Side-chain choices for a nanobody against a Planctomycetota chromo domain-containing protein

This site on a chromo domain-containing protein from Planctomycetota posed a mixed chemical problem. Hydrophobic side chains lay among glutamates, lysines and exposed backbone, so a nanobody had to cover a greasy surface without leaving buried polar groups unpartnered.

Target sequence, possibly one domain of the protein: MPAKRTKLASGARVRIKPGTKIPEVPDVCADDWTGVVVEAKGRAANLQYIIEWDDETEARMPQEFIQECEQAGLFYKMACLPHTEVEAIS

Starting nanobody: EVQLVESGGGLVQPGRSLTLSCAASGFTIKGRPMGWYRQAPGKQRELVAAIGPYHTDYADSVKGRFTISRDNAKNSIYLQMNSLRPEDTALYYCAALNYSLRELNYWGQGTQVTVSS

All structures and binding effects here were computed, not measured, and may be mistaken. Numbering is sequential along each chain, with no antibody scheme applied. The parent sequence means the best design up to that point.

1. D57K in CDR2 and N98R in CDR3 were together predicted to be advantageous. Asp57 had hydrogen-bonded to target Tyr76 but sat near the like charge of target Glu58, with which Lys57 formed a salt bridge. Arg98 kept the contacts with target Leu74 and Phe75 and added hydrogen bonds to the backbone of Ala72 and Gly73. Either change could explain the gain, and both were carried forward.

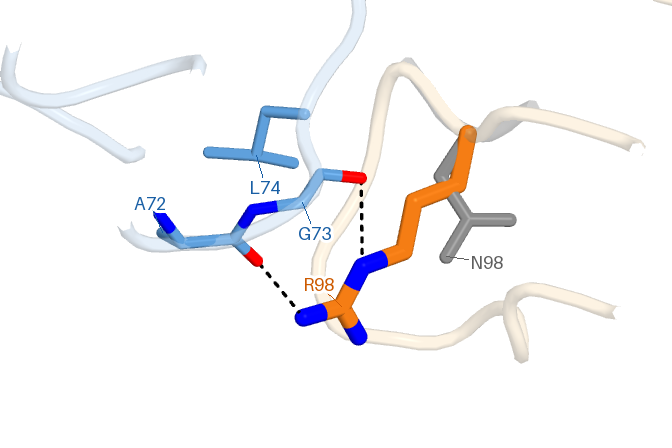
N98R beside target Ala72, Gly73 and Leu74, with the old side chain gray, the new one orange and target residues blue. These views use one predicted model apiece and draw its polar contacts as dashes; the description keeps to bonds found in a majority of the models.

2. G31K in CDR1 with R98K was predicted to be tolerated, leaving the parent sequence in place. Lys31 lay against target Val38 and Glu39, where glycine had made little contact. Lys98 rested on target Gly73 and Leu74 but lacked arginine's hydrogen bonds to Ala72 and Gly73.

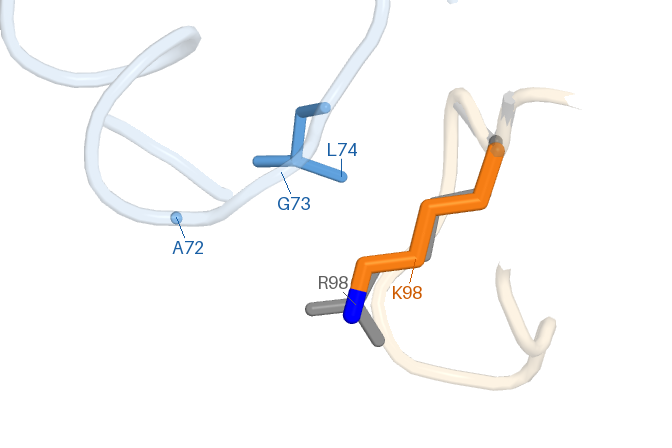
R98K with target Ala72, Gly73 and Leu74.

3. Pairing G52S in CDR2 with R98F ranked lower. The binder's Ser52 gained a hydrogen bond to target Glu52 and contact with Phe75, while binder Ala50 lost its hold on that ring. Phe98 retained only the backbone bond to target Phe75. Its inability to donate side-chain hydrogen bonds may have mattered, though serine could share the blame.

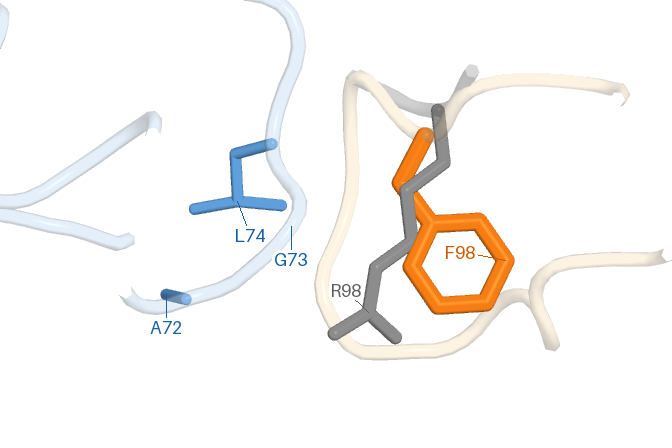
R98F with target Ala72, Gly73 and Leu74.

4. Y54W in CDR2 and Y99E in CDR3 were predicted to be severely damaging together. Tyr54 had covered target Val36, Val38 and Glu52, and Tyr99 had lain across target Ile50, Met78, Ala79 and Cys80. A carboxylate would probably suit that second, nonpolar patch poorly, but no reliable binding geometry emerged to show what happened.

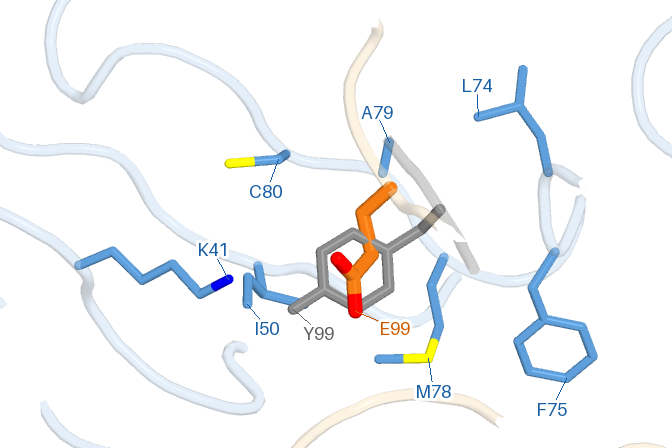
Y99E with target residues including Ile50, Met78, Ala79 and Cys80.

5. Y99L alone ranked lower. Leucine still reached target Ile50 and Met78, but not Ala79 or Cys80. Despite some new contacts elsewhere, binder Tyr54 lost its hydrogen bond to target Gly11, and binder Glu103 its salt bridge to target Lys41. Hydrophobicity apparently could not replace the reach of the tyrosine ring.

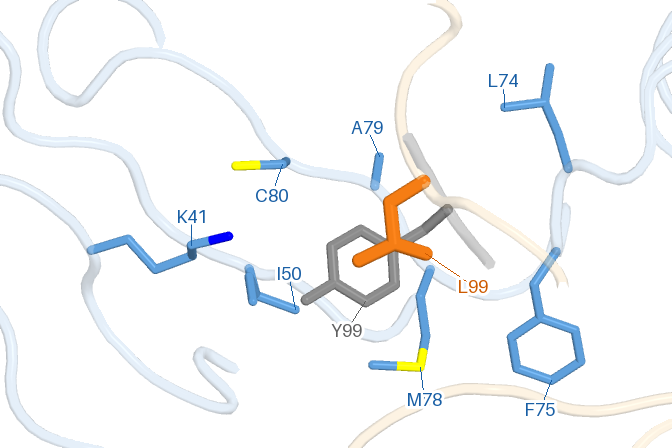
Y99L near target Ile50, Met78, Ala79 and Cys80.

6. By itself, R98K ranked about level with the parent sequence, so arginine stayed. Lysine gave up the hydrogen bonds to target Ala72 and Gly73, but lay along Gly73 and Leu74 and kept the backbone bond to Phe75. This suggested that a long, positive side chain could serve without arginine's particular bonds.

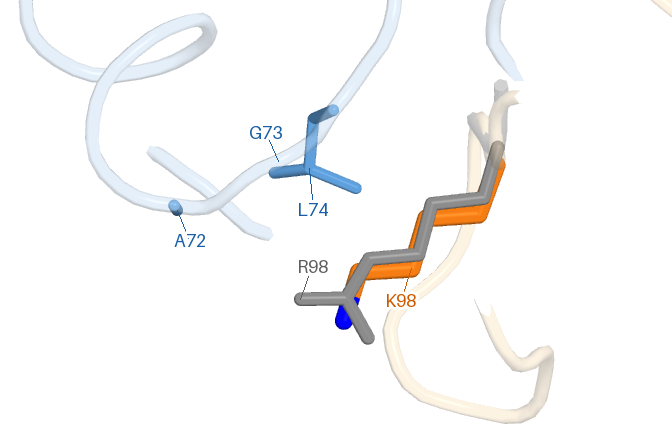
R98K beside target Ala72, Gly73 and Leu74.

7. Y99R was predicted to be damaging. Arginine formed a salt bridge with target Glu39 but approached the positive Lys41, which lost its pairing with binder Glu103. Of tyrosine's packing partners, only target Met78 remained. The new charge pair seemed poor compensation for the lost nonpolar coverage.

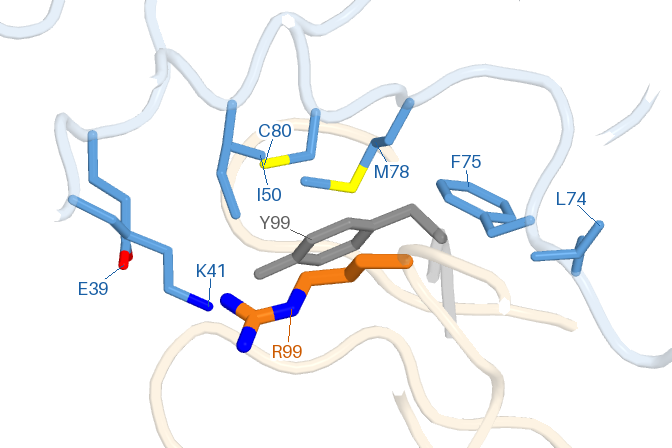
Y99R among target Glu39, Lys41, Ile50 and Met78.

8. The combination of G31W and H55M was predicted to be tolerated, and was not carried forward. Trp31 added packing against target Val38 and Glu39 and a hydrogen bond to the latter. In CDR2, Met55 lost histidine's side-chain hydrogen bond to target Glu52, kept the backbone one, and reached Phe75 and Lys77. The extra contacts brought no evident net benefit.

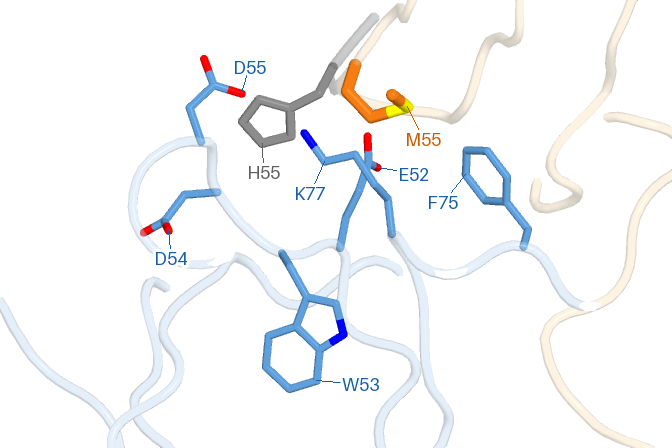
H55M near target Glu52, Phe75 and Lys77.

9. The reversion R98N, made with N105D in CDR3, ranked lower. Asn98 held only the backbone bond to target Phe75. Asn105 had hydrogen-bonded to the backbone of target Gly73, whereas aspartate made no lasting contact. Both substitutions withdrew hydrogen bonds from the same target loop, a plausible cause of the decline.

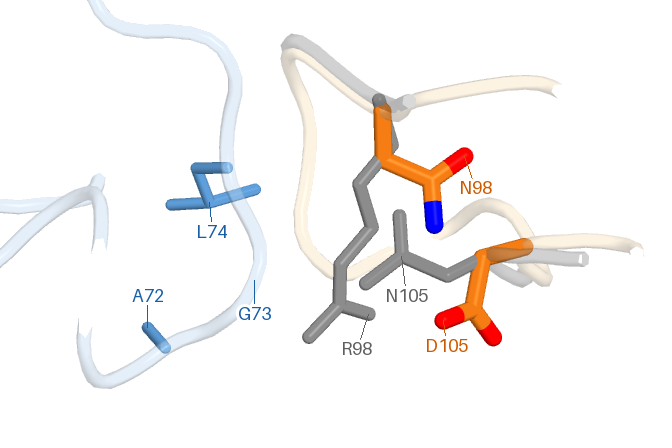
R98N and N105D with target Ala72, Gly73 and Leu74.

10. H55N with Y99R was predicted to be damaging. Asn55 preserved the bonds to target Glu52 and added one to Lys77. Arg99 again paired with target Glu39 close to Lys41, touching Ile50 and Met78 but losing Ala79 and Cys80. Given design 7, arginine was the likelier cause.

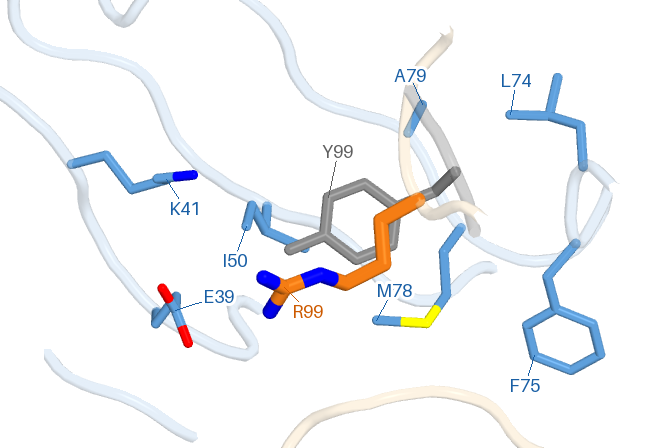
Y99R beside target Glu39, Lys41, Ile50 and Met78.

11. H55S together with L101G in CDR3 ranked far higher and became the parent sequence. Serine kept both the backbone and side-chain hydrogen bonds to target Glu52 with less bulk. Glycine surrendered leucine's packing against target Glu24 and Leu74. Framework residues Tyr37 and Leu47 now reached target Glu70, and binder Leu97 met target Gly73, while the Gly11 hydrogen bond, the Lys41 salt bridge and Tyr99's contact with target Cys80 disappeared. Smaller side chains may have let the nanobody settle differently, but neither substitution could be credited alone.

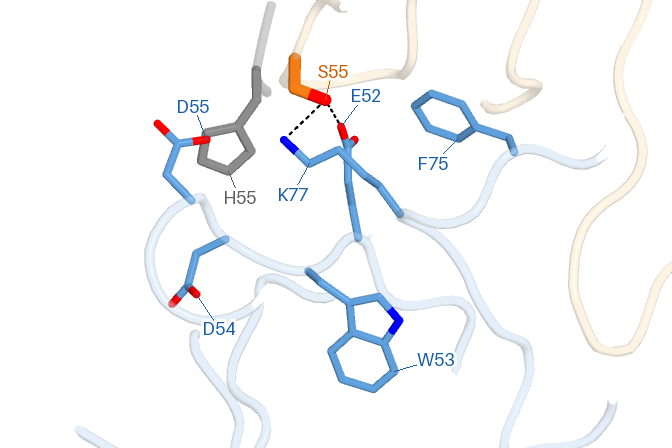
H55S with target Glu52, Phe75 and Lys77.

12. G52Q plus Y54Q ranked far below the new parent sequence, and the complex could not be modelled with confidence. Binder Gly52 had only grazed target Glu52 and Phe75, while Tyr54 had covered target Val36 and Val38. Crowding at the first position or loss of the ring at the second were possible explanations.

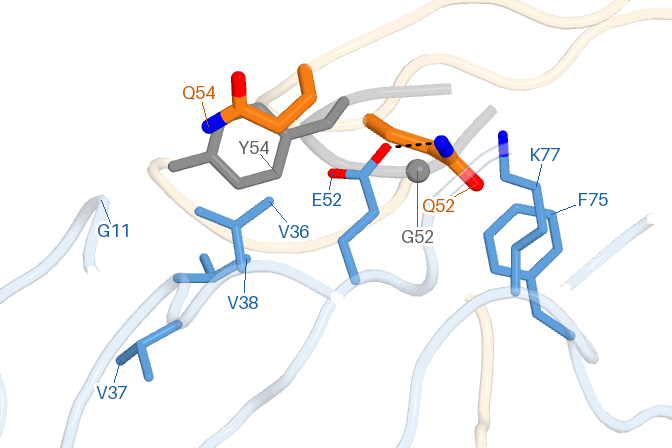
Y54Q and G52Q near target Val36, Val38, Glu52 and Phe75.

13. The single substitution S55W was predicted to be severely damaging. Serine had hydrogen-bonded to target Glu52, whereas tryptophan yielded no dependable arrangement of the complex. The rigid indole was probably too large for this spot, although flexible methionine had been tolerated in an earlier background.

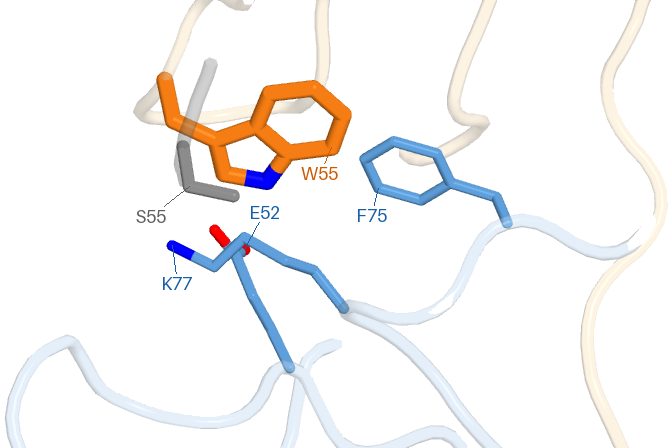
S55W beside target Glu52, Phe75 and Lys77.

14. With S55Y and Y99L, the design ranked far lower. It replaced the small partner of target Glu52 and the ring covering target Ile50, Met78 and Ala79, and its own contacts were too uncertain to interpret. Y99L had cost less in an earlier parent sequence, hinting that bulk at binder position 55 added to the damage.

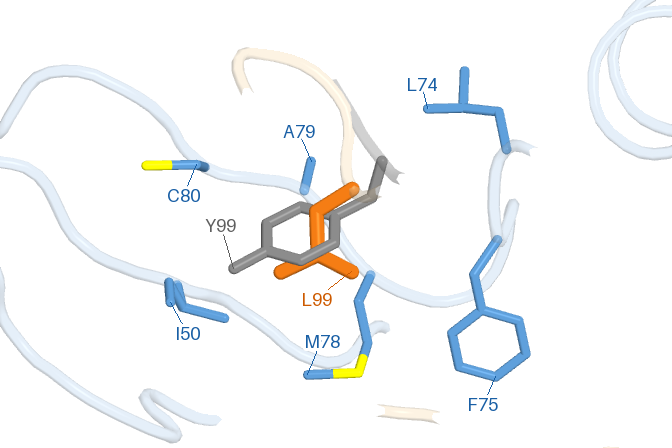
Y99L with target Ile50, Met78 and Ala79.

15. G31N was predicted to be advantageous and was kept. Where glycine had only brushed target Val38 and Met78, asparagine packed against Val38 and hydrogen-bonded to Glu39. Binder Tyr54 gained a bond to the backbone of target Val37, while binder Arg98 lost its bond to target Ala72. A compact amide seemed to suit this partly polar strand. Tryptophan had also bonded to Glu39 without a net gain, but alongside another substitution in a different parent sequence.

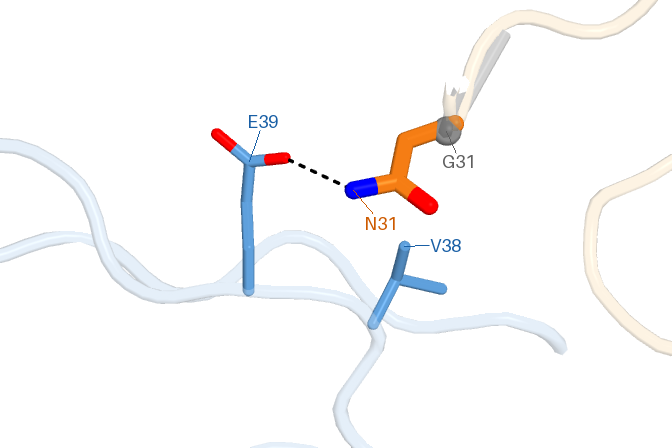
G31N with target Val38 and Glu39.

16. P33M in CDR1 ranked far lower. Methionine kept proline's contacts with target Phe75 and Met78 and added Glu52. Some contacts appeared elsewhere, but the framework lost target Glu70 and binder Pro53 lost target Met78. These exchanges did not clearly explain so large a drop, though the longer side chain or the loss of proline's rigidity may have shifted the binder.

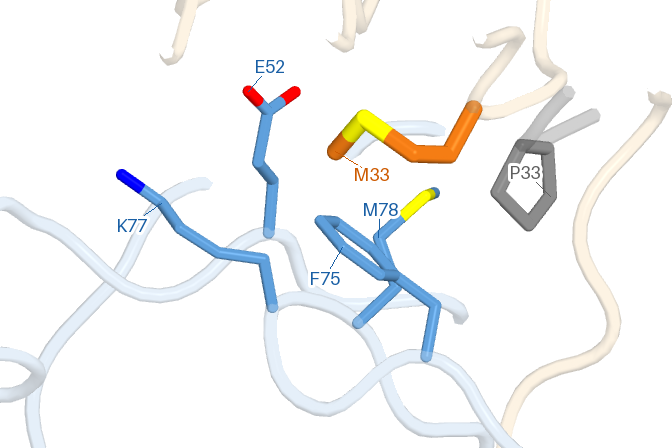
P33M among target Glu52, Phe75, Lys77 and Met78.

Design 15 was the best overall. It carried G31N, H55S, D57K, N98R and L101G, ranked far higher than the start, and had a confidently predicted interface.

Final nanobody: EVQLVESGGGLVQPGRSLTLSCAASGFTIKNRPMGWYRQAPGKQRELVAAIGPYSTKYADSVKGRFTISRDNAKNSIYLQMNSLRPEDTALYYCAALRYSGRELNYWGQGTQVTVSS

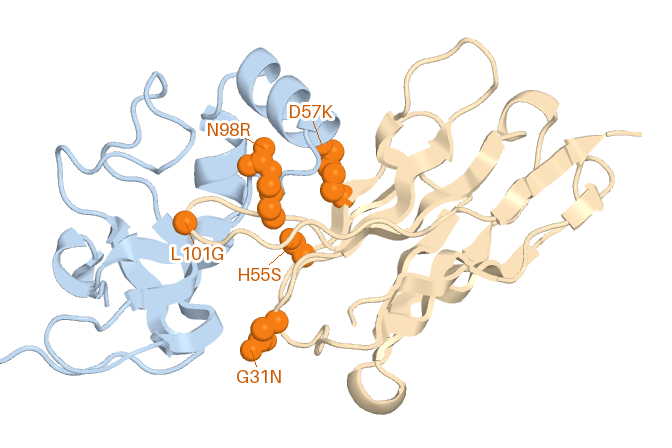
The final complex, with the target pale blue, the binder pale orange and side chains that differ from the start as orange spheres.

The predictions favored a nonpolar center, with binder Pro33 over target Phe75 and Met78, Tyr54 over target Val36 and Val38, and Tyr99 over target Ile50, Met78 and Ala79. Around it they favored compact hydrogen-bond donors, Asn31 for target Glu39 and Ser55 for target Glu52, the serine accompanied by glycine at binder position 101. They also favored Lys57 facing the target's acidic helix, where its final partner was Glu70 rather than Glu58, and arginine or lysine at 98, together with Asn105, along the target's Gly73 loop. The changes to avoid were large aromatics at 55, leucine or a charge at 99, methionine at 33 and, on the weaker evidence of paired substitutions, replacing Gly52 or Tyr54.